# Antibody Fv substitutions against a DUF4258 domain-containing protein

Target, a DUF4258 domain-containing protein: MITIEQLKALNQLGNIAITEHARIRLYERNINVDDIINGIDTGEIIKQYEDDKPLPSCLILGFSVNSQYIHIVVSFDTDFIYLITAYFPDPDIWENDFKTRKGS

Starting Fv: VH: QVELVQSGAEVKKPGESLKISCKGSGYNINYAKIGWVRQAPGKGLEWMGEIYAYYNDIEYSPSFQGQVTISADKSISTAYLQWSSLKASDTAMYYCARSYLPDPYFDYWGQGTLVTVSS VL: DIALTQPASVSGSPGQSITISCTGTSSDVGGFFTVSWYQQHPGKAPKLMIYEVSKRPSGVSNRFSGSKSGNTASLTISGLQAEDEADYYCSSYDWFTGIWVFGGGTKLTVL

Structure prediction before any mutation:
Amino acid sequence: MITIEQLKALNQLGNIAITEHARIRLYERNINVDDIINGIDTGEIIKQYEDDKPLPSCLILGFSVNSQYIHIVVSFDTDFIYLITAYFPDPDIWENDFKTRKGS
Amino acid sequence: QVELVQSGAEVKKPGESLKISCKGSGYNINYAKIGWVRQAPGKGLEWMGEIYAYYNDIEYSPSFQGQVTISADKSISTAYLQWSSLKASDTAMYYCARSYLPDPYFDYWGQGTLVTVSS
Amino acid sequence: DIALTQPASVSGSPGQSITISCTGTSSDVGGFFTVSWYQQHPGKAPKLMIYEVSKRPSGVSNRFSGSKSGNTASLTISGLQAEDEADYYCSSYDWFTGIWVFGGGTKLTVL
Repeated sequence: MITIEQLKALNQLGNIAITEHARIRLYERNINVDDIINGIDTGEIIKQYEDDKPLPSCLILGFSVNSQYIHIVVSFDTDFIYLITAYFPDPDIWENDFKTRKGS
Repeated sequence: QVELVQSGAEVKKPGESLKISCKGSGYNINYAKIGWVRQAPGKGLEWMGEIYAYYNDIEYSPSFQGQVTISADKSISTAYLQWSSLKASDTAMYYCARSYLPDPYFDYWGQGTLVTVSS
Repeated sequence: DIALTQPASVSGSPGQSITISCTGTSSDVGGFFTVSWYQQHPGKAPKLMIYEVSKRPSGVSNRFSGSKSGNTASLTISGLQAEDEADYYCSSYDWFTGIWVFGGGTKLTVL
């Protein structure tokens, strides 16, 4: 199980590994690395994906640098946060807390 | 509530173009990813690619990159799968399927579009 | 790349339990996957039976259960019934490449 404290301890540009696939998606969504860093710093873990490998992953709810709600999926090891994906959650499919999918 | 309705069966000749559709009834194209899955006669399911139209995120399976075009028209909640030049080996059933970010599963499937390509 | 291997067929008698396996390659993915299972009757679209390894969508019988051990996911059908005769596919999503993979499928025969 991942803790937000473990993530915050690594949360610097030099410790965030971003794949080319993830980088392309961030660009298309107008999300930069500063939004990821701020989202983790202001964030809380709202779902654990304990079955993911080689490392477990989690869904974080936090705020972008422009104070928009942002969802960030990450995994990590002792040295790096691995950015899997990030997006701005659509208020049409998430409850007002942005933690619960509508109709769940 | 949500239905994915695909265009009707197609019979084509090699070299012809084709565009098939997947329309959301109760579906706002901004809500979900729409994937395309191929099933050749008597064979298994093969993921071809997907689109998340809100961000214009398009992903292709390496096996289908360059062979098809995936697109969407947000104004009518419709996703498309398109060939510029069909081959006989494109004969298959084609399904569209929905998944929501960040969920890694397809929770709803269209009825399928049978494409037959023969001389 | 993820490759998912399923047996080509399994069979069982009404009332028995059967298990269908889905094994991922450890060298390709190492576990960048959570598994979902789909049932497909002849001429019909696939239907989601299990998501996130072991969760059932609303409307799916509790006779269907899912589990995982190491690189192998399992779908178990208890109280086997004639209508369970279908093809079953496992699937996984590679978070880092954005690519979905399906297993080759398993034909379940109820004897």

Binder residues are marked HC (heavy chain) or LC (light chain), and numbering is sequential along each chain rather than following an antibody scheme. All structures and binding outcomes here were computed predictions, not measurements.

The site was rich in charge. HC CDR2 faced a target helix bearing H21, R25, E28 and R29. HC CDR3 lay against target Y87, I93 and R101 and reached K47. LC CDR1 met the target loop from D51 to P54, and LC CDR3 covered target T19 and I84. The starting Fv served as the current lead until a mutant outranked it.

## The helix arginines and the CDR3 loops

HC D57→E / HC L101→P / LC T34→S ranked about level with the start and was not kept. HC D57 had formed a salt bridge with target R29, and the longer glutamate bridged R25 too. Proline at HC 101, however, gave up the leucine's packing against target Y87 and its backbone hydrogen bond to target R101. LC 34 only grazed target D52 either way. A gain and a loss may have cancelled.

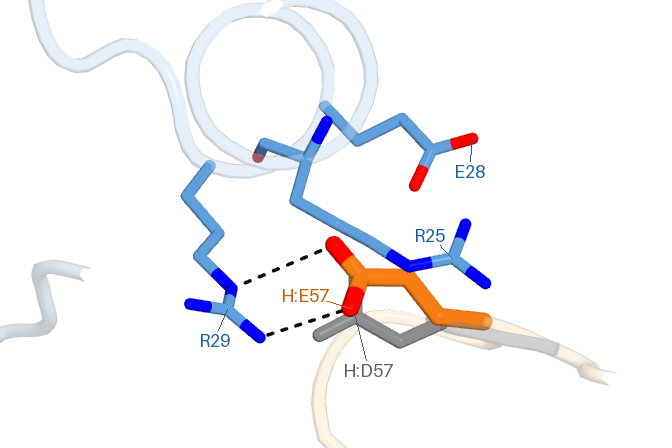
HC D57→E beside target R25, E28 and R29, with the old side chain in gray, the new one in orange and target residues in blue. Dashes in these pictures mark polar contacts in a single prediction; the text counts only contacts that most of the models share.

HC Y55→A / HC L101→Y scored far below the start. HC Y55 had rested against target R29 and hydrogen-bonded to the F88 backbone, roles that a methyl group could hardly fill. Tyrosine at HC 101 may also have crowded target Y87. The mutant could not be placed reliably, so neither explanation could be checked.

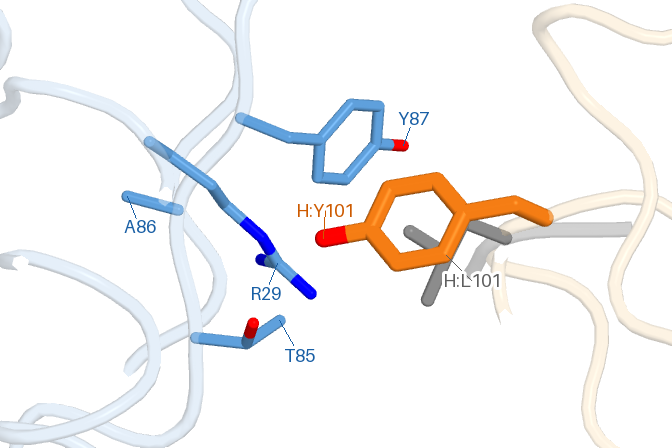
HC L101→Y, laid onto the earlier design's pose, with target R29, T85, A86 and Y87.

LC G31→D / LC W95→E / LC G98→S was predicted to destabilize the complex severely. In the start, LC W95 packed against target I84, LC G31 skimmed target K53 and P54, and LC G98 skimmed target H21. No dependable pose emerged for the mutant. A carboxylate facing isoleucine was a plausible cost, as was the lost backbone freedom of two glycines.

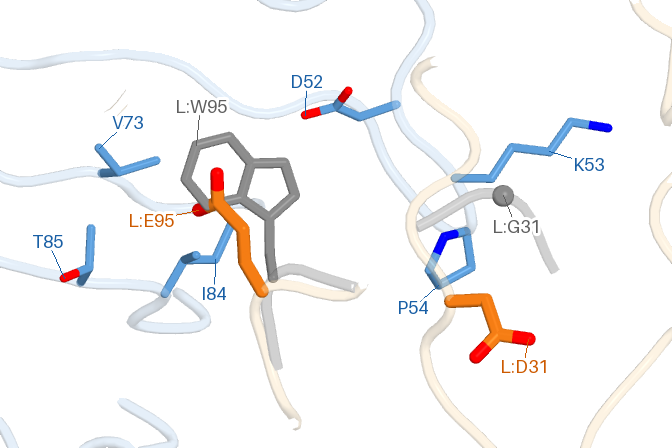
LC W95→E and LC G31→D with target D52, K53, P54, V73, I84 and T85.

HC Y55→F / LC G31→D / LC W95→I also ranked far worse than the start, and its binding mode was uncertain. Phenylalanine lacked the hydroxyl that presumably bonded to the target F88 backbone, and isoleucine offered target I84 less surface than tryptophan. LC G31→D was shared with the previous mutant, but its own effect was not isolated.

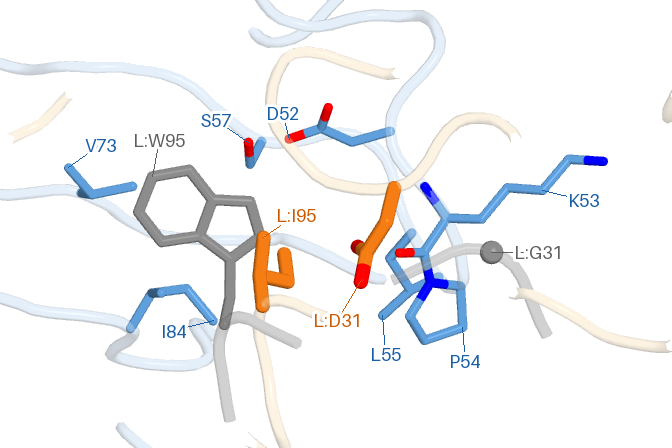
LC W95→I and LC G31→D with target D52, K53, P54, L55, S57, V73 and I84.

HC L101→I / LC V29→Y / LC F32→W was expected to reduce affinity sharply. HC L101 had lain against target Y87, LC F32 had held target K53 through packing and a backbone hydrogen bond, and LC V29 had made no consistent contact. Two larger residues may have distorted LC CDR1, or β-branching may have disturbed HC CDR3, but there was no trustworthy pose to examine.

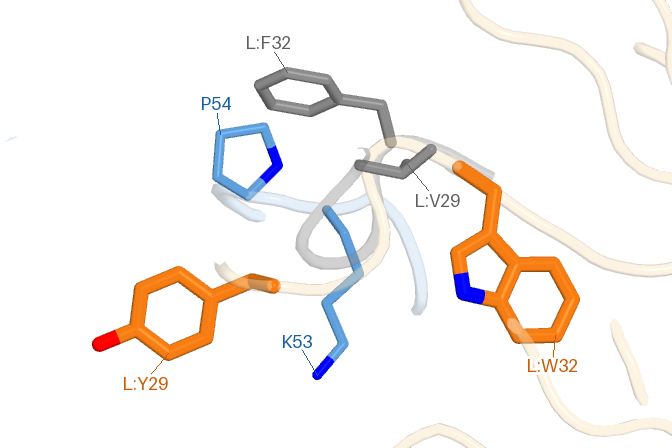
LC F32→W and LC V29→Y with target K53 and P54.

HC D57→E alone was predicted to improve binding and became the current lead. With one more methylene, the side chain formed salt bridges to both target R25 and R29 and packed along R25, E28 and R29. The second bridge apparently outweighed the continued closeness of the negative target E28. Elsewhere, LC E52 gained packing against target Y49. This result suggested that the accompanying substitutions had masked the glutamate's benefit in the first mutant.

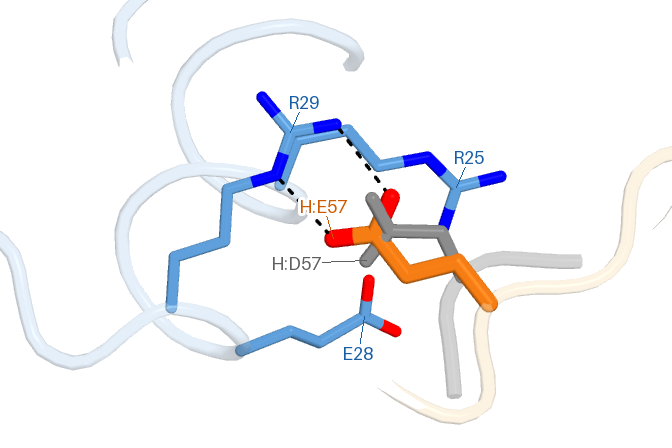
HC D57→E with target R25, E28 and R29.

## The light chain and the target's D51–P54 loop

HC Y100→L / LC F32→Y / LC F33→R scored far above the current lead, and all three substitutions were carried forward. In the preceding lead's model, LC F33 had held target K53 while LC F32 only brushed it. Now LC Y32 took over that packing and backbone hydrogen bond, and LC R33 formed a salt bridge with target D52. LC T34 gained a hydrogen bond to target D52, and LC W95 one to the target K53 backbone.

HC L100 preserved the tyrosine's packing against target I93 and R101. The hydrogen bond from HC Y31 to target D92 was lost, as was LC E52's contact with target Y49. Charge pairing at target D52 was a likely contributor, although no single substitution could be credited.

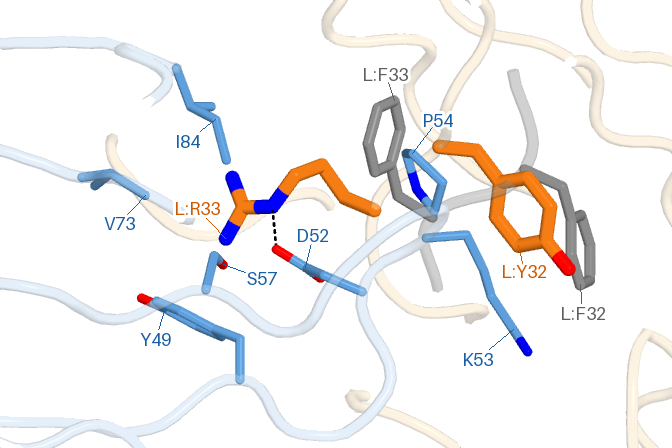
LC F33→R and LC F32→Y with target Y49, D52, K53, P54, S57, V73 and I84.

LC F96→Y left predicted binding essentially unchanged and was not retained. Either ring in this CDR3 position rested on target T19, and the added hydroxyl found no target partner. HC Y27 lost its contact with target I93 without evident cost.

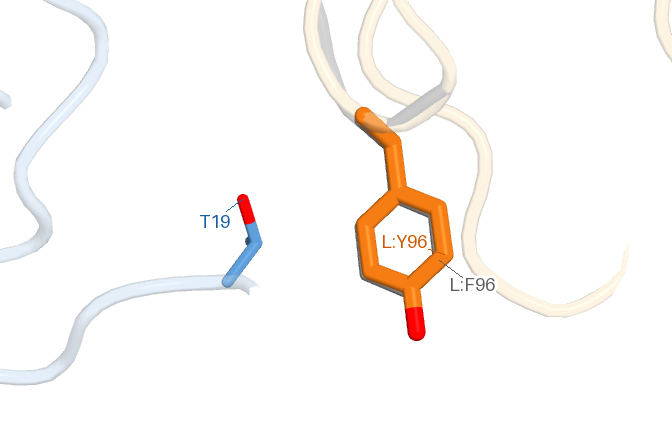
LC F96→Y with target T19.

HC I58→P / LC V53→I / LC Y93→H ranked worse than the current lead. LC 53 packed against target D51 with either side chain, while the faint contacts of HC 58 with target R25 and LC 93 with target H21 disappeared. HC Y31 regained its bond to target D92, but HC Y27 left target I93, and HC K33 came near the like-charged target R29. Proline may have shifted the segment carrying HC E57 and E59, though the contacts did not establish this.

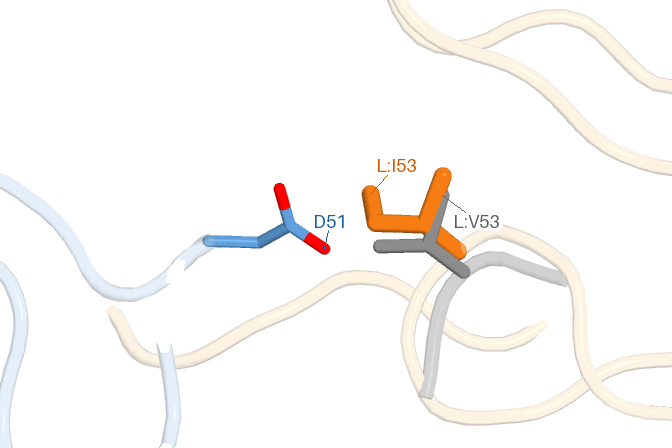
LC V53→I with target D51.

LC V29→D / LC W95→Y was predicted to stabilize the complex, and the pair entered the current lead. LC 29 had no persistent target contact before or after. LC Y95 kept an aromatic ring against target I84 but lost the tryptophan's hydrogen bond to the target K53 backbone. The contacts did not explain the gain.

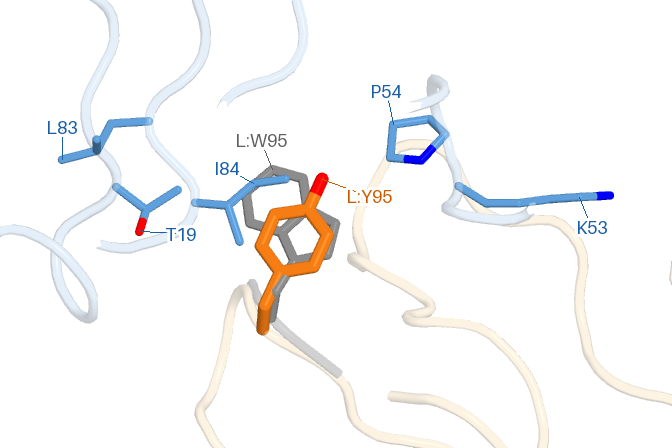
LC W95→Y with target T19, K53, P54, L83 and I84.

## The heavy-chain loops and their light-chain neighbours

With HC N28→S / LC W100→T, the ranking stayed about the same and the current lead stood. Neither position, in HC CDR1 and LC CDR3 respectively, engaged the target consistently with either residue, which probably accounted for the tolerance.

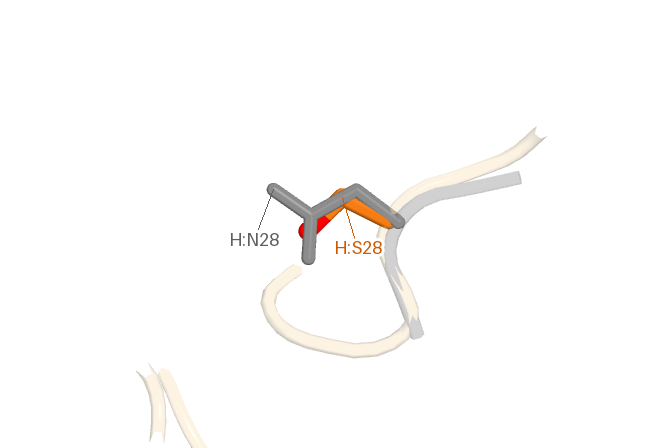
HC N28→S, with no target residue close enough to be drawn.

HC Y52→L scored on a par with the current lead and was set aside. Tyrosine and leucine both made only glancing contact with target R29, so this CDR2 ring seemed dispensable. HC P102 lost its packing against target W94 with no clear penalty.

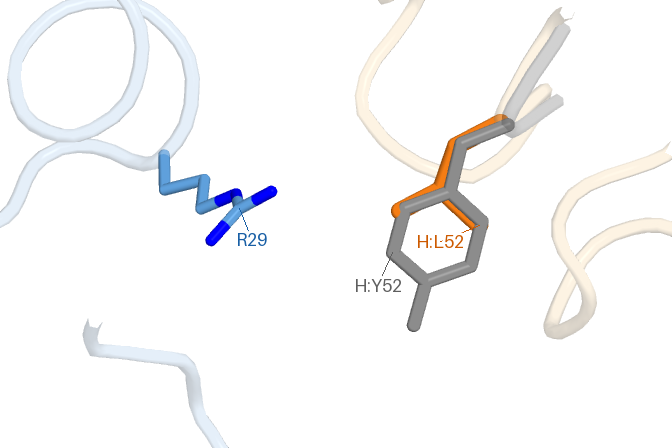
HC Y52→L with target R29.

HC Y31→L / HC L101→V / HC P102→L was predicted to impair binding greatly. HC P102 had nestled among target L59, V73, Y87 and W94, whereas leucine reached only L59 and Y87. HC V101 still packed against target Y87 but lost the backbone hydrogen bond to it, and HC 31 moved from target D90 to I93 and R101.

The salt bridge between HC D103 and target K47 was among the losses elsewhere, and new hydrogen bonds to target D90 and F88 evidently did not compensate. The pattern suggested a poorly seated HC CDR3, perhaps for want of proline's compact, rigid ring.

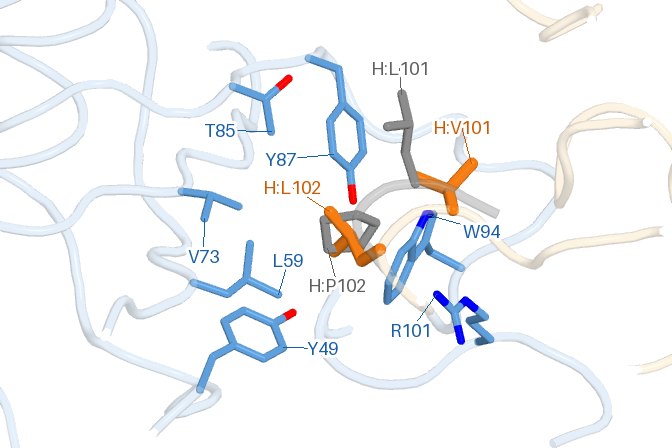
HC P102→L and HC L101→V with target Y49, L59, V73, T85, Y87, W94 and R101.

HC L101→P / LC Y32→F scored below the current lead. Proline retained the backbone hydrogen bond to target R101 but lost both the packing and the backbone bond to target Y87, consistent with its short reach and missing amide hydrogen. LC F32 kept its backbone bond to target K53 but no longer packed against it. Either loss could have mattered, though the first mutant had also hinted at a cost for this proline.

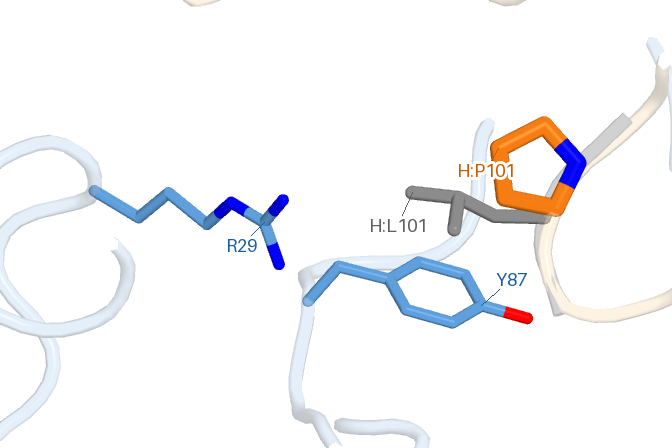
HC L101→P with target R29 and Y87.

LC W100→T on its own was expected to leave affinity much as it was, and it was not adopted. Again neither residue made lasting contact with the target. LC Y32 lost its packing against target K53 here too, suggesting that this contact alone was not decisive.

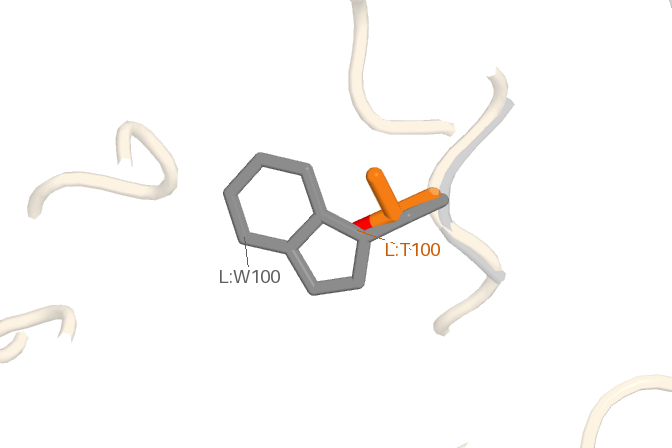
LC W100→T, with no target residue near enough to be shown.

## Charged contacts around target K47 and D52

HC Y31→S / HC E59→D / HC D103→W ranked far worse than the current lead. HC D103 had bridged target K47 and R101 and hydrogen-bonded to Y49. Tryptophan traded all of this for packing against target W94 and R101. The shorter HC D59 kept the salt bridge to target R25 but lost the bond to H21, while HC S31 replaced packing against target D90 with a hydrogen bond and touched I93.

HC P102 also slipped off target L59 and V73, and HC L101 lost its backbone bond to target Y87. HC D107 picked up a salt bridge to target R101, which now also lay near the positive HC R98. A bulky neutral ring seemed a poor match for two basic partners, though the other substitutions may have shared the cost.

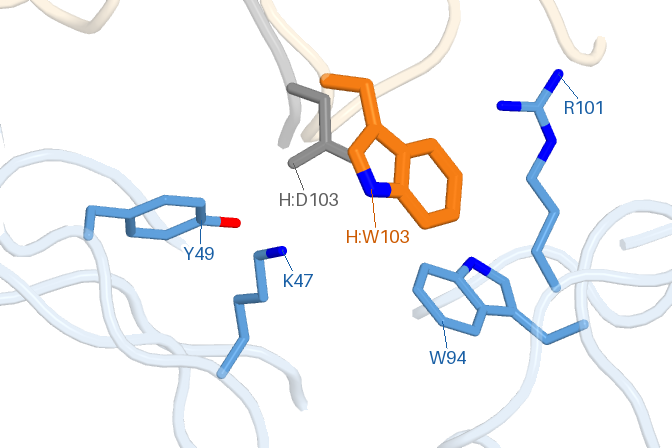
HC D103→W with target K47, Y49, W94 and R101.

LC Y32→E / LC R33→I was predicted to destabilize the complex strongly and was not kept. LC I33 packed against target K53 but could not replace the salt bridge to D52. LC E32 lost the tyrosine's packing and backbone bond with target K53 and formed no salt bridge in return. Removing a positive charge and adding a negative one probably suited the acidic target D51 and D52 poorly.

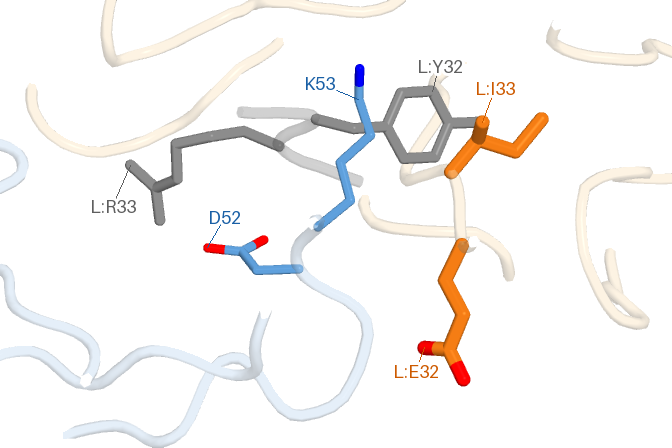
LC R33→I and LC Y32→E, with the old binder laid onto the new pose, beside target D52 and K53.

## The interface as a whole

The best design overall carried HC D57→E / HC Y100→L / LC V29→D / LC F32→Y / LC F33→R / LC W95→Y. It ranked far better than the start, and its interface was predicted with confidence.

Final Fv: VH: QVELVQSGAEVKKPGESLKISCKGSGYNINYAKIGWVRQAPGKGLEWMGEIYAYYNEIEYSPSFQGQVTISADKSISTAYLQWSSLKASDTAMYYCARSLLPDPYFDYWGQGTLVTVSS VL: DIALTQPASVSGSPGQSITISCTGTSSDDGGYRTVSWYQQHPGKAPKLMIYEVSKRPSGVSNRFSGSKSGNTASLTISGLQAEDEADYYCSSYDYFTGIWVFGGGTKLTVL

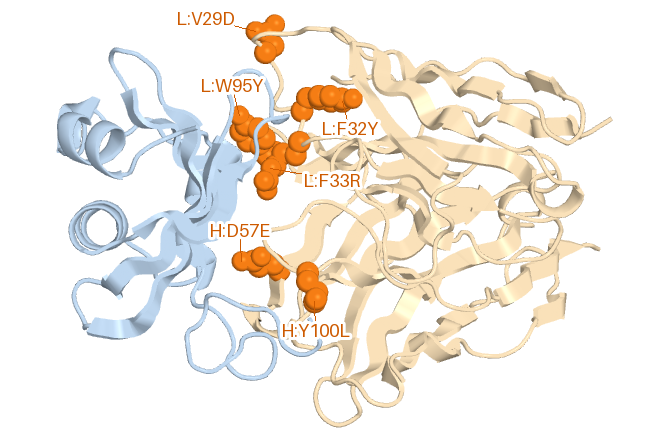
The whole final complex, with the target in pale blue, the binder in pale orange and side chains that differ from the start as orange spheres.

The predictions favored charges matched to each patch of the target. At the helix, this meant glutamate at HC 57, long enough to bridge target R25 and R29 and the only substitution that helped in isolation, together with HC E59 for target H21 and R25. Elsewhere, the best models paired HC D103 with target K47 and R101, and LC R33 with target D52.

Between these charges they favored close packing: HC P102 among target L59, V73, Y87 and W94, HC L101 on target Y87, and HC L100 on target I93 and R101. Aromatic rings completed the surface, with HC Y55 at target R29 and F88, LC Y32 at target K53, LC Y95 at target I84, and phenylalanine or tyrosine at LC 96 against target T19.

The substitutions tried at HC 28, HC 52 and LC 100 made little predicted difference. The predictions argued against replacing HC Y55, disturbing HC L101 through D103, removing the ring at LC 95, or making LC 31 to 33 more acidic, although each of these cautions rested on mutants with several substitutions.